What a helical carrier domain asks of an antibody, one mutation at a time

Our target is a carrier domain-containing protein from Gammaproteobacteria, and the sequence we have may be only one domain of it. Carrier domains typically hold a tethered chemical group and present it to partner enzymes.

Target sequence: MERRRQIKQFVLQNFLFSDKEDAIDDHDSLIRGGIVDSTGIHELILFLEQNYQISVTPEEMTPATFDSIHSVDAFVTRKLLA

The binder is an antibody Fv, with a heavy chain (HC) and a light chain (LC). Residues are counted sequentially along each chain as shown, not by an antibody numbering scheme.

Starting binder: VH: QVQLVQSGAEVKKPGSSVKVSCKASGGTISGGYFSWVRQAPGQGLEWMGWILPSLGTTNYAQKFQGRVIITADESSNTAYMELNSLKSEDTAVYYCAKRVLERVDDDGDGGYKINTIWGQGTMVTVSS VL: DIVLTQTPLSLPVSLGDQASISCRSSQSLLDEDFGDPYHWYLQKPGQSPKLLIYKASDRASGVPDRFSGSGSGTDFTLKISRVEAEDLGVYFCSQVDLDLRRTFGAGTKLELK

Predicted structure:
């Protein structure tokens, strides 16, 4: 839960320019909603790699993985538990 | 090549506090989780908590909640563990540990393997 | 709280023997997406612990292939195909939950007969 809040905060601050947690739902589409484009996904990945010390391969950069805050948190958790 | 070097052994009286340091070299403490684990003489390993220095968050084992404070100073590349209200049962070796990703160049596939880097341990003796 | 029960607590062997150490968790952290967050550590006398196996079966860097991990759910096993003198020490299993809170088993001492 705290990790998911940290990821949400990054998305709010860097792509929505908002401090309101209800500006986006954890299950909202980041891509279809136009919140994050391909450049933005790369910036999100750098944030995750730097702060959590995980590595993301090109094969892991899929819409299923990065289309919501919920799915990003699940992916990061999977990398950290490995 | 990350190395963790801890502060030296300490002898403490019951009721006092101890603060153990863990300095990283060959890498920064700013990425990933930094953990503290203790081991009483002749006993097993006991996880105490972690800190995520880059985002400033901590998580403590329930047994130590209210007595342990884990901090990090990114400018000195050092993590700290403070244990208050010491009891004789707190006599243990205290370790810091960090999960790292190691690139496996010699395998030829360019993948990563996980490792855990441990400090050398700090003996803390609590006796009256 | 999760409890990890290791068996045996002491495992006397001769060099060249196969060794097998079991770890049982009181609770399953099974999530098919996250795998089995079990790890094995070796602590030699006077040394810090060293990671051997992570994610139940993956060897850490530099760990020889005579070490293998297996299992799922609540039952996990570490096997050593041919014990060498450098393998003697105490083996700990460990489990990590989704908040990265860690639990250790009590340890298994691998020692010469």
């Amino acid at each position: 839960m705290e990790r998911r809040r940290q990821i949400k905060q990054f998305v709010l601050q860097n792509f929505l320019f908002s401090d309101k947690e209800d500006a986006i739902d954890d299950h909202d589409s980041l891509i279809r909603g136009g919140i994050v484009d391909s450049t933005g996904i790369h910036e999100l990945i750098l944030f995750l790699e730097q702060n959590y010390q995980i590595s993301v391969t090109p094969e892991e950069m899929t819409p299923a993985t990065f289309d919501s805050i919920h799915s990003v948190d699940a992916f990061v958790t999977r990398k950290l538990l490995a | 090549q990350v190395q963790l070097v801890q502060s030296g052994a300490e002898v403490k009286k019951p009721g006092s506090s101890v603060k153990v340091s863990c300095k990283a070299s060959g890498g920064t403490i700013s990425g990933g989780y930094f953990s503290w684990v203790r081991q009483a003489p002749g006993q097993g390993l006991e996880w105490m908590g972690w800190i995520l220095p880059s985002l400033g968050t901590t998580n403590y084992a329930q047994k130590f909640q209210g007595r342990v404070i884990i901090t990090a100073d990114e400018s000195s590349n050092t993590a700290y563990m403070e244990l208050n209200s010491l009891k004789s049962e707190d006599t243990a070796v205290y370790y810091c540990a960090k999960r790292v990703l190691e690139r496996v160049d010699d395998d030829g596939d360019g993948g990563y393997k996980i490792n855990t880097i441990w400090g050398q341990g700090t003996m803390v003796t609590v006796s009256s | 709280d999760i409890v990890l029960t290791q068996t045996p607590l002491s495992l006397p062997v001769s060099l060249g023997d196969q060794a097998s150490i079991s770890c049982r968790s009181s609770q399953s952290l099974l999530d098919e997406d996250f795998g089995d967050p079990y790890h094995w550590y070796l602590q030699k006398p006077g040394q810090s612990p060293k990671l051997l196996i992570y994610k139940a079966s993956d060897r850490a860097s530099g760990v020889p292939d005579r070490f293998s991990g297996s299992g799922s759910g609540t039952d996990f096993t570490l096997k050593i195909s041919r014990v060498e003198a450098e393998d003697l020490g105490v083996y700990f299993c460990s489990q990590v939950d989704l908040d990265l809170r860690r639990t250790f088993g009590a340890g298994t001492k691998l020692e010469l007969k």

Now the site. Three stretches of the target come together: an early helix with Glu2, Arg3 and Gln6; a middle stretch running from Phe47 through Asn51 and Tyr52 into a loop with Gln53, Ile54 and Ser55; and the C-terminal helix, from Ala74 to Leu81, with Ala82 at its end. HC mostly faces the first two, while LC lies mainly along the third. So polar groups sit beside greasy ones, and each binder position has its own neighbours to satisfy. Structures and binding outcomes alike are calculated here; nobody has measured them. The template means the best design so far, and each step is compared with it.

Begin with HC S30R and LC P37Y. In the template, HC Ser30, in CDR-H1, only grazes target Gln50, while LC Pro37, in CDR-L1, rests against target Leu81. Does S30R/P37Y leave the binding affinity of the binder intact?
Prediction: No, affinity increases. The pair enters the template. LC Tyr37 still covers Leu81, HC Arg30 merely brushes Asn51, and HC Ser54 gains a hydrogen bond to the backbone of Asn51. Perhaps the larger tyrosine shields Leu81 better, but the two mutations arrive together and cannot be credited separately.

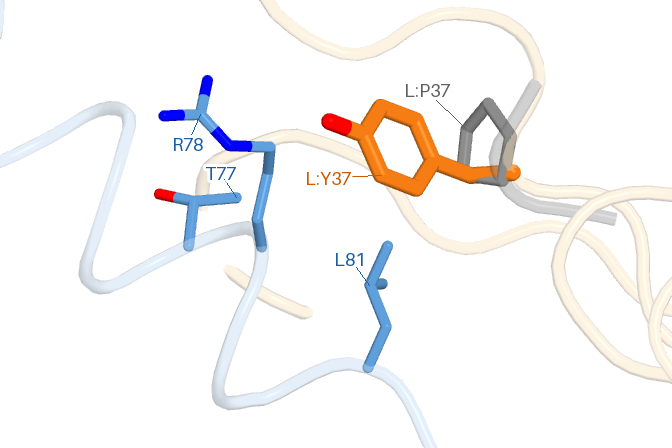
LC P37Y beside target Thr77, Arg78 and Leu81, with the old side chain gray, the new one orange and the target residues blue. Dashes in these pictures mark polar contacts in a single prediction; the discussion ignores those that don't recur across predictions.

Next, three HC mutations: Y33S, V100I and L101V. Tyr33, in CDR-H1, packs against target Tyr52 and Leu80. In CDR-H3, Val100 lightly touches Gln53, and Leu101 lies on Gln53 and Ile54. If you can, tell me: with Y33S/V100I/L101V, does the binder become less sticky toward the target?
Prediction: Yes, far less sticky. The template stays as it was. The model finds no trustworthy placement for this variant, so there are no new contacts to read. Serine lacks tyrosine's broad aromatic face, a plausible source of the loss, though the CDR-H3 changes could share the blame.

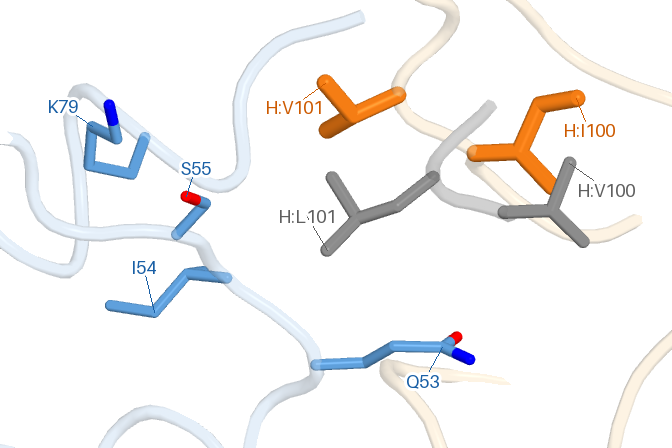
HC L101V and V100I near target Gln53, Ile54, Ser55 and Lys79.

Now a single mutation, HC L52Q in CDR-H2. The template's Leu52 packs on target Tyr52. Does L52Q leave binding unchanged?
Prediction: No, binding goes up. Gln52 joins the template. It hydrogen-bonds to target Gln6 and to the backbone of Asn51, while a few neighbouring contacts fall away, including the packing of HC Leu55 on Tyr52. The likely reason is polarity: glutamine can hydrogen-bond with these polar neighbours, and leucine's side chain cannot.

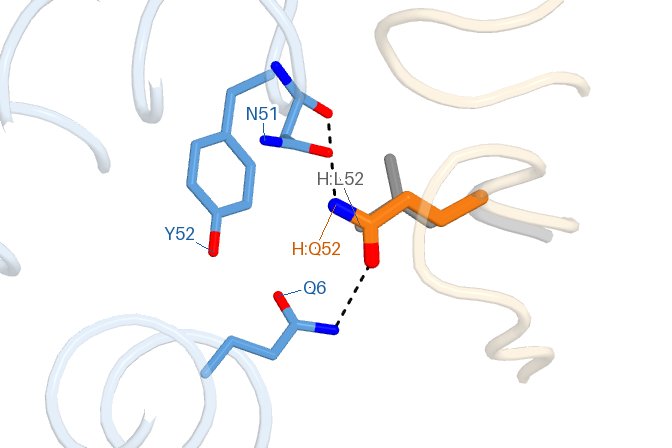
HC L52Q facing target Gln6, Asn51 and Tyr52.

Return to LC position 37 and try Y37L. Tyr37 covers target Leu81. Would the Y37L variant bind the target less well than the template?
Prediction: No, it would bind about as well. Without a gain, the template keeps Tyr37. Leu37 also packs on Leu81, which suggests that a sizeable greasy surface is enough here and that an aromatic ring is not essential.

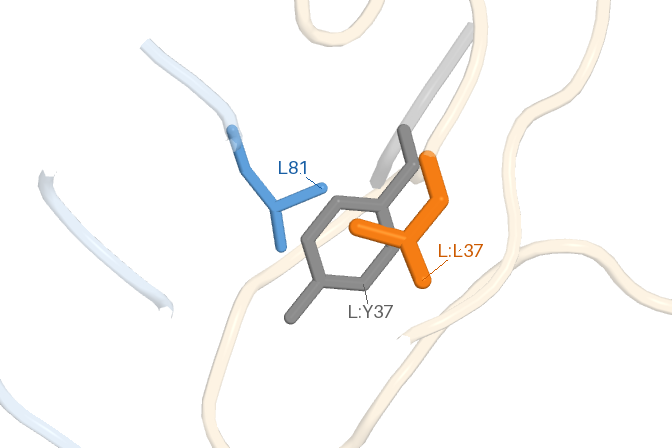
LC Y37L against target Leu81.

This step combines HC F34V, HC L55F and LC Y54S. HC Phe34, in CDR-H1, and LC Tyr54, in the framework, have no lasting contact with the target. HC Leu55, in CDR-H2, packs on target Gln6, Phe47 and Asn51. Is binding gained or reduced with F34V/L55F/Y54S?
Prediction: Gained. All three mutations enter the template. HC Phe55 keeps its three neighbours and adds Tyr52, while HC Arg99 gains a hydrogen bond to the backbone of Leu80. In exchange, HC Tyr33 lets go of Tyr52, and HC Gln52 loses its bond to the Asn51 backbone. Phenylalanine's larger aromatic surface may suit Phe47 and Tyr52, but the other two mutations are not ruled out as contributors.

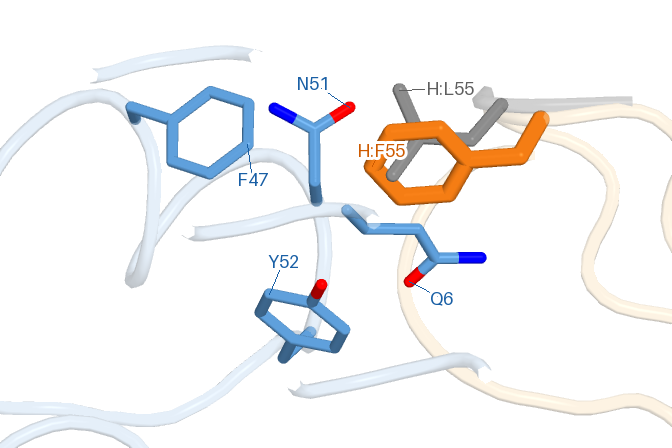
HC L55F among target Gln6, Phe47, Asn51 and Tyr52.

Consider HC Q52R with LC V96L and LC D97Y. HC Gln52 hydrogen-bonds to target Gln6. In CDR-L3, LC Val96 packs on Leu81, and LC Asp97 comes only marginally near it. I am working through a panel of designs and would appreciate your view: does Q52R/V96L/D97Y make the binder stick better to the target?
Prediction: No, it makes binding much worse. The template is unchanged. Again the model offers no dependable placement. Arginine brings a positive charge where glutamine was neutral, and both LC replacements are bulkier; any of these could disturb the fit, and the bundle does not say which.

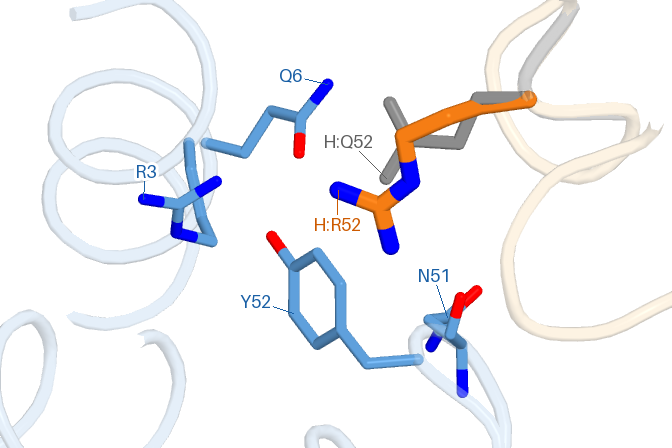
HC Q52R near target Arg3, Gln6, Asn51 and Tyr52.

LC position 37 once more, now with Y37P alone. Tyr37 is still packed on target Leu81. Does Y37P leave the binding affinity of the binder intact?
Prediction: No, affinity drops sharply. Tyr37 stays in the template. Curiously, Pro37 also packs on Leu81, so the listed contacts do not explain the size of the fall. One inference is that proline, which restricts the backbone, holds this loop in a less suitable shape; leucine, without that restriction, was tolerated in an earlier template.

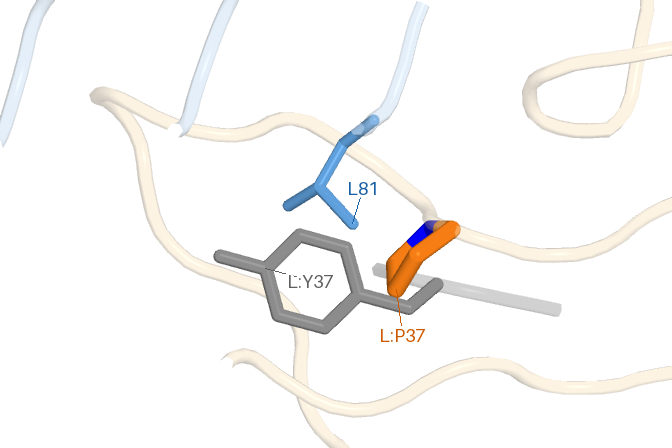
LC Y37P against target Leu81.

What about LC F34Y, also in CDR-L1? Phe34 packs on target Ala74, Thr77 and Arg78. Tell me, if you can: with the F34Y variant, does the binder become less sticky toward the target?
Prediction: No, it is about equally sticky. The template keeps Phe34. Tyr34 holds Thr77 and Arg78 and reaches Leu81, but gives up Ala74, and HC Tyr112 loses its packing on Ser55. Both side chains supply an aromatic ring, which probably explains why they are interchangeable.

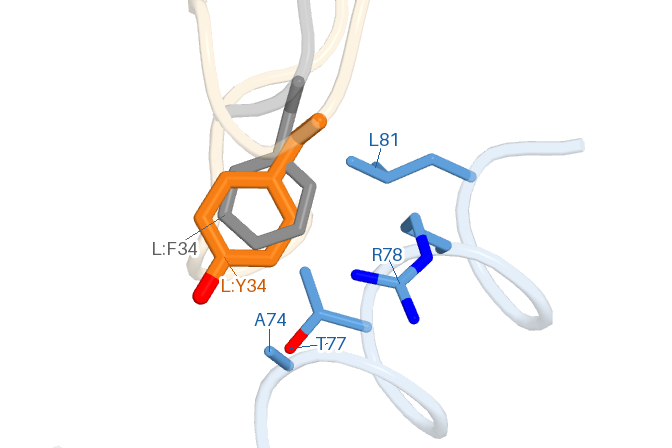
LC F34Y beside target Ala74, Thr77, Arg78 and Leu81.

Now take HC T57L, LC Y37L and LC D97Y together. HC Thr57, in CDR-H2, packs on target Glu2; LC Tyr37 packs on Leu81, and LC Asp97 skims it. Does T57L/Y37L/D97Y leave binding unchanged?
Prediction: No, binding goes down, and by a lot. The template stands. HC Leu57 still packs on Glu2, but LC Leu37 and Tyr97 only skim Leu81. The whole pose shifts, and HC Phe55 loses Tyr52 while HC Ile114 loses Ala82. Trading threonine for greasy leucine beside charged Glu2 may be unfavourable, yet D97Y could equally be at fault. Y37L alone was harmless in an earlier template.

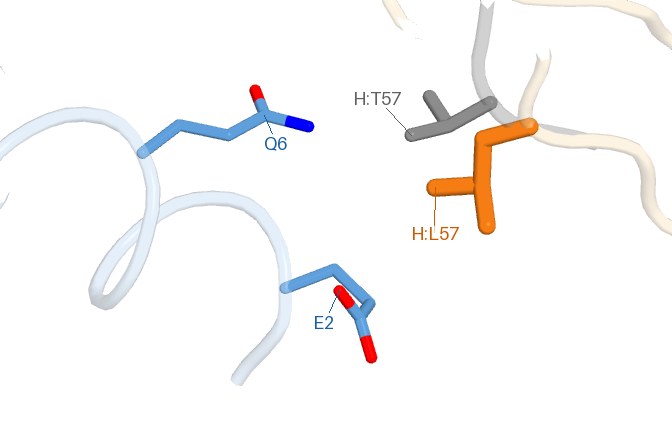
HC T57L near target Glu2 and Gln6.

Two CDR-L3 mutations follow, LC V96A and LC L98Y. Val96 packs on target Leu81, and Leu98 makes a hydrogen bond to Arg3 through its own backbone. Would the V96A/L98Y variant bind the target less well than the template?
Prediction: No, it would bind about as well. Neither mutation is carried forward. Ala96 hardly meets Leu81, though LC Tyr37 now also packs on Ala82. Tyr98 keeps the bond to Arg3, as one might expect when the backbone makes it. HC Arg99 switches its hydrogen bond from the backbone of Leu80 to that of Gln53.

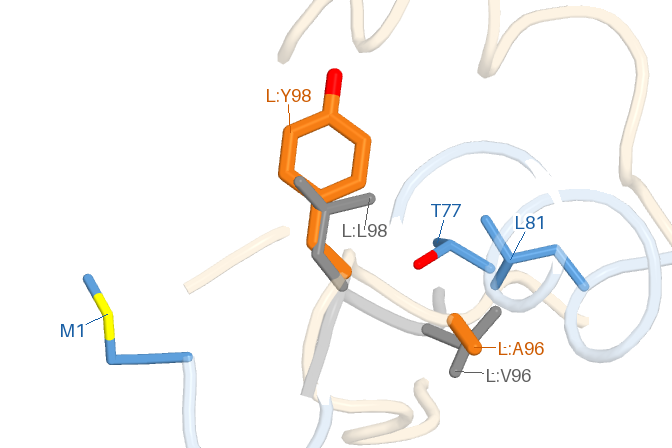
LC L98Y and V96A near target Met1, Thr77 and Leu81.

Here are HC G31K, LC Y37A and LC L100F. HC Gly31, in CDR-H1, sits lightly near target Gln50, Asn51 and Gln53. LC Tyr37 covers Leu81, and LC Leu100, in CDR-L3, packs on Leu80. Is binding gained or reduced with G31K/Y37A/L100F?
Prediction: Reduced, and heavily. The template is kept. No reliable pose emerges, so the new contacts are unknown. Alanine offers much less surface than tyrosine for Leu81, while lysine adds bulk and charge where glycine had no side chain; either might hurt, and L100F is not cleared.

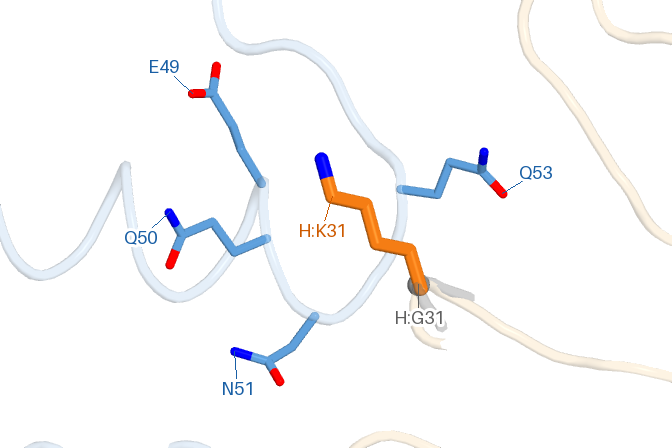
HC G31K near target Glu49, Gln50, Asn51 and Gln53.

Let us put a charge at LC position 98, with L98E alone. Leu98 contributes its backbone hydrogen bond to target Arg3. I am still weighing this panel and would value your view: does L98E make the binder stick better to the target?
Prediction: No, binding stays roughly where it was. Leu98 remains in the template. Glu98 keeps the backbone bond and packs on Met1. Elsewhere, HC Tyr33 regains Tyr52 and LC His39 bonds to the backbone of Leu81, while LC Phe34 loses Ala74. Perhaps these small gains and losses cancel.

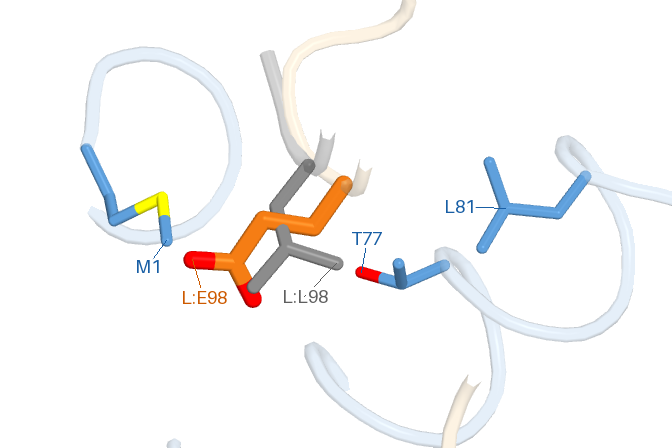
LC L98E near target Met1, Thr77 and Leu81.

Next door is LC D99E. Asp99, in CDR-L3, makes only slight contact with target Met1. Does D99E leave the binding affinity of the binder intact?
Prediction: Yes, affinity is essentially intact. The template keeps Asp99. Glu99 makes the same slight contact, and HC Arg99 again moves its hydrogen bond from the Leu80 backbone to the Gln53 backbone. Both acids carry the same negative charge, so a muted effect is reasonable.

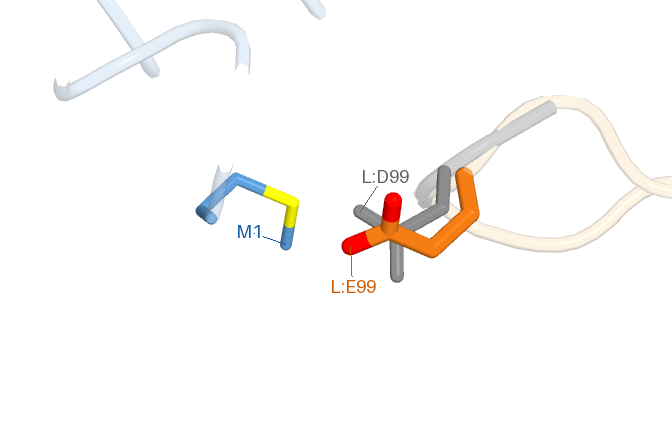
LC D99E near target Met1.

Now HC S54R, HC Y112W and LC F34L. HC Ser54, in CDR-H2, hydrogen-bonds to and packs on target Asn51; HC Tyr112, in CDR-H3, packs on Ser55; LC Phe34 covers Ala74, Thr77 and Arg78. With S54R/Y112W/F34L, does the binder become less sticky toward the target?
Prediction: Yes, far less sticky. The template does not change. HC Arg54 keeps both kinds of contact with Asn51, but HC Trp112 only glances off Ser55, LC Leu34 loses Ala74, and HC Ile114 loses Ala82. Bulkier HC side chains and a missing LC ring are all possible causes, with none isolated.

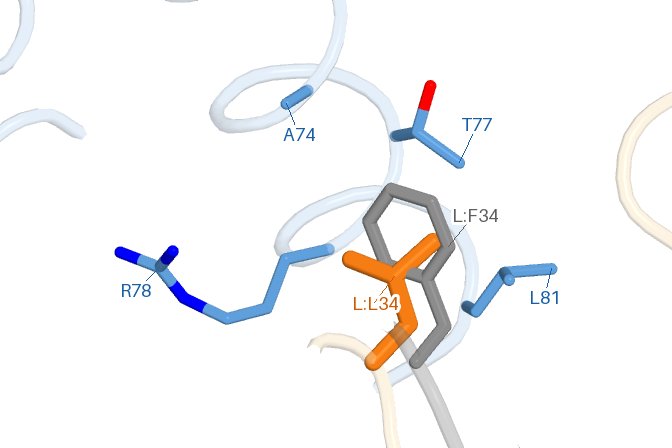
LC F34L beside target Ala74, Thr77, Arg78 and Leu81.

Back to LC position 98 with L98M. Leu98 still bonds to target Arg3 through its backbone. Does L98M leave binding unchanged?
Prediction: Yes, roughly unchanged. Leu98 stays. Met98 preserves the backbone bond and packs on Met1 and Thr77, but HC Arg99 loses its bond to the Leu80 backbone. The extra greasy contact may simply be offset by that loss.

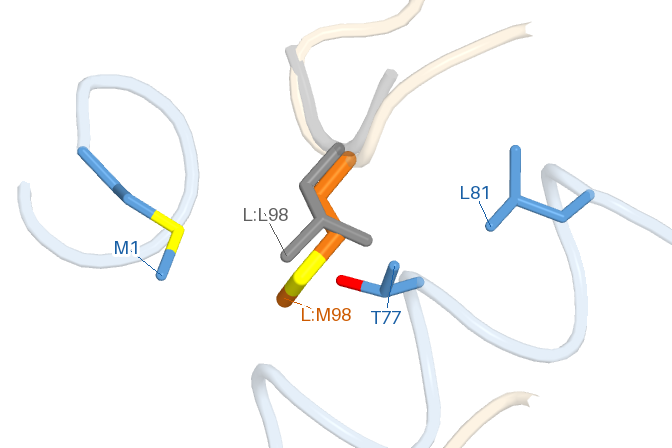
LC L98M near target Met1, Thr77 and Leu81.

Finally for discussion, HC F55Q with LC F34A. HC Phe55 packs on target Gln6, Phe47, Asn51 and Tyr52; LC Phe34 packs on Ala74, Thr77 and Arg78. Would the F55Q/F34A variant bind the target less well than the template?
Prediction: Yes, far less well. The template holds. HC Gln55 hydrogen-bonds to Asn51 and still packs on it and on Gln6, but loses Phe47 and Tyr52. LC Ala34 has no lasting contact at all. The likely reason is lost aromatic surface, at one position or both.

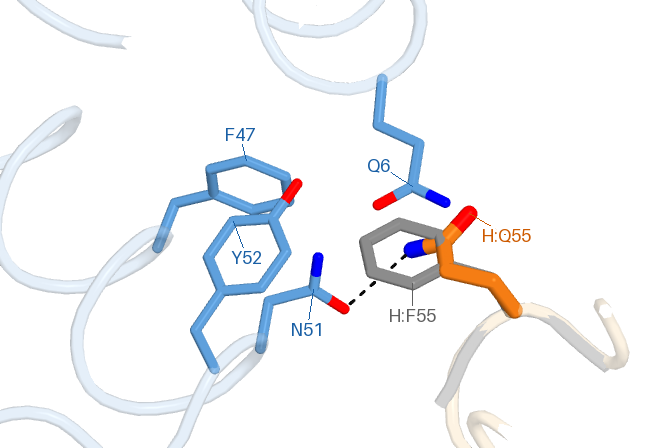
HC F55Q among target Gln6, Phe47, Asn51 and Tyr52.

So the best design is the template formed at the F34V/L55F/Y54S step. Relative to the start, it carries HC S30R, F34V, L52Q and L55F, plus LC P37Y and Y54S, and it is predicted to bind far better.

Final binder: VH: QVQLVQSGAEVKKPGSSVKVSCKASGGTIRGGYVSWVRQAPGQGLEWMGWIQPSFGTTNYAQKFQGRVIITADESSNTAYMELNSLKSEDTAVYYCAKRVLERVDDDGDGGYKINTIWGQGTMVTVSS VL: DIVLTQTPLSLPVSLGDQASISCRSSQSLLDEDFGDYYHWYLQKPGQSPKLLISKASDRASGVPDRFSGSGSGTDFTLKISRVEAEDLGVYFCSQVDLDLRRTFGAGTKLELK

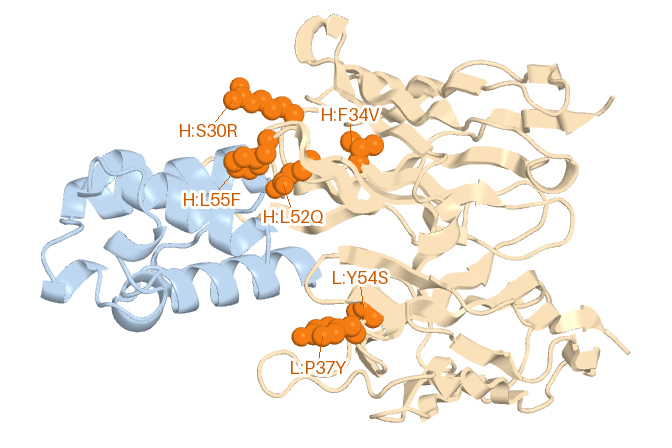
The whole final complex, with the target pale blue, the binder pale orange and the side chains that differ from the start shown as orange spheres.

What, then, does this target want from a binder? The predictions favor a neutral, polar side chain at HC 52, where glutamine meets Gln6. They favor a broad aromatic one at HC 55, against Phe47 and Tyr52, though phenylalanine was never tested there alone. At LC 34, an aromatic ring over Thr77 and Arg78 looks valuable: phenylalanine and tyrosine perform alike, while leucine and alanine appear only in failing combinations. At LC 37, tyrosine or leucine can cover Leu81; proline is best avoided, and alanine is doubtful. LC 98 is forgiving, since its bond to Arg3 comes from the backbone, and LC 99 accepts either acid.

Keep HC Tyr33 as well, along with the hydrogen bonds that HC Lys98 and Arg99 make to the loop and the C-terminal end. Be cautious about adding bulk or charge at HC 31 and 54, grease at HC 57, or tyrosine at LC 97. Each of these appears only in combinations that fared badly, so they are warnings rather than verdicts. Testing them one at a time would show which matter.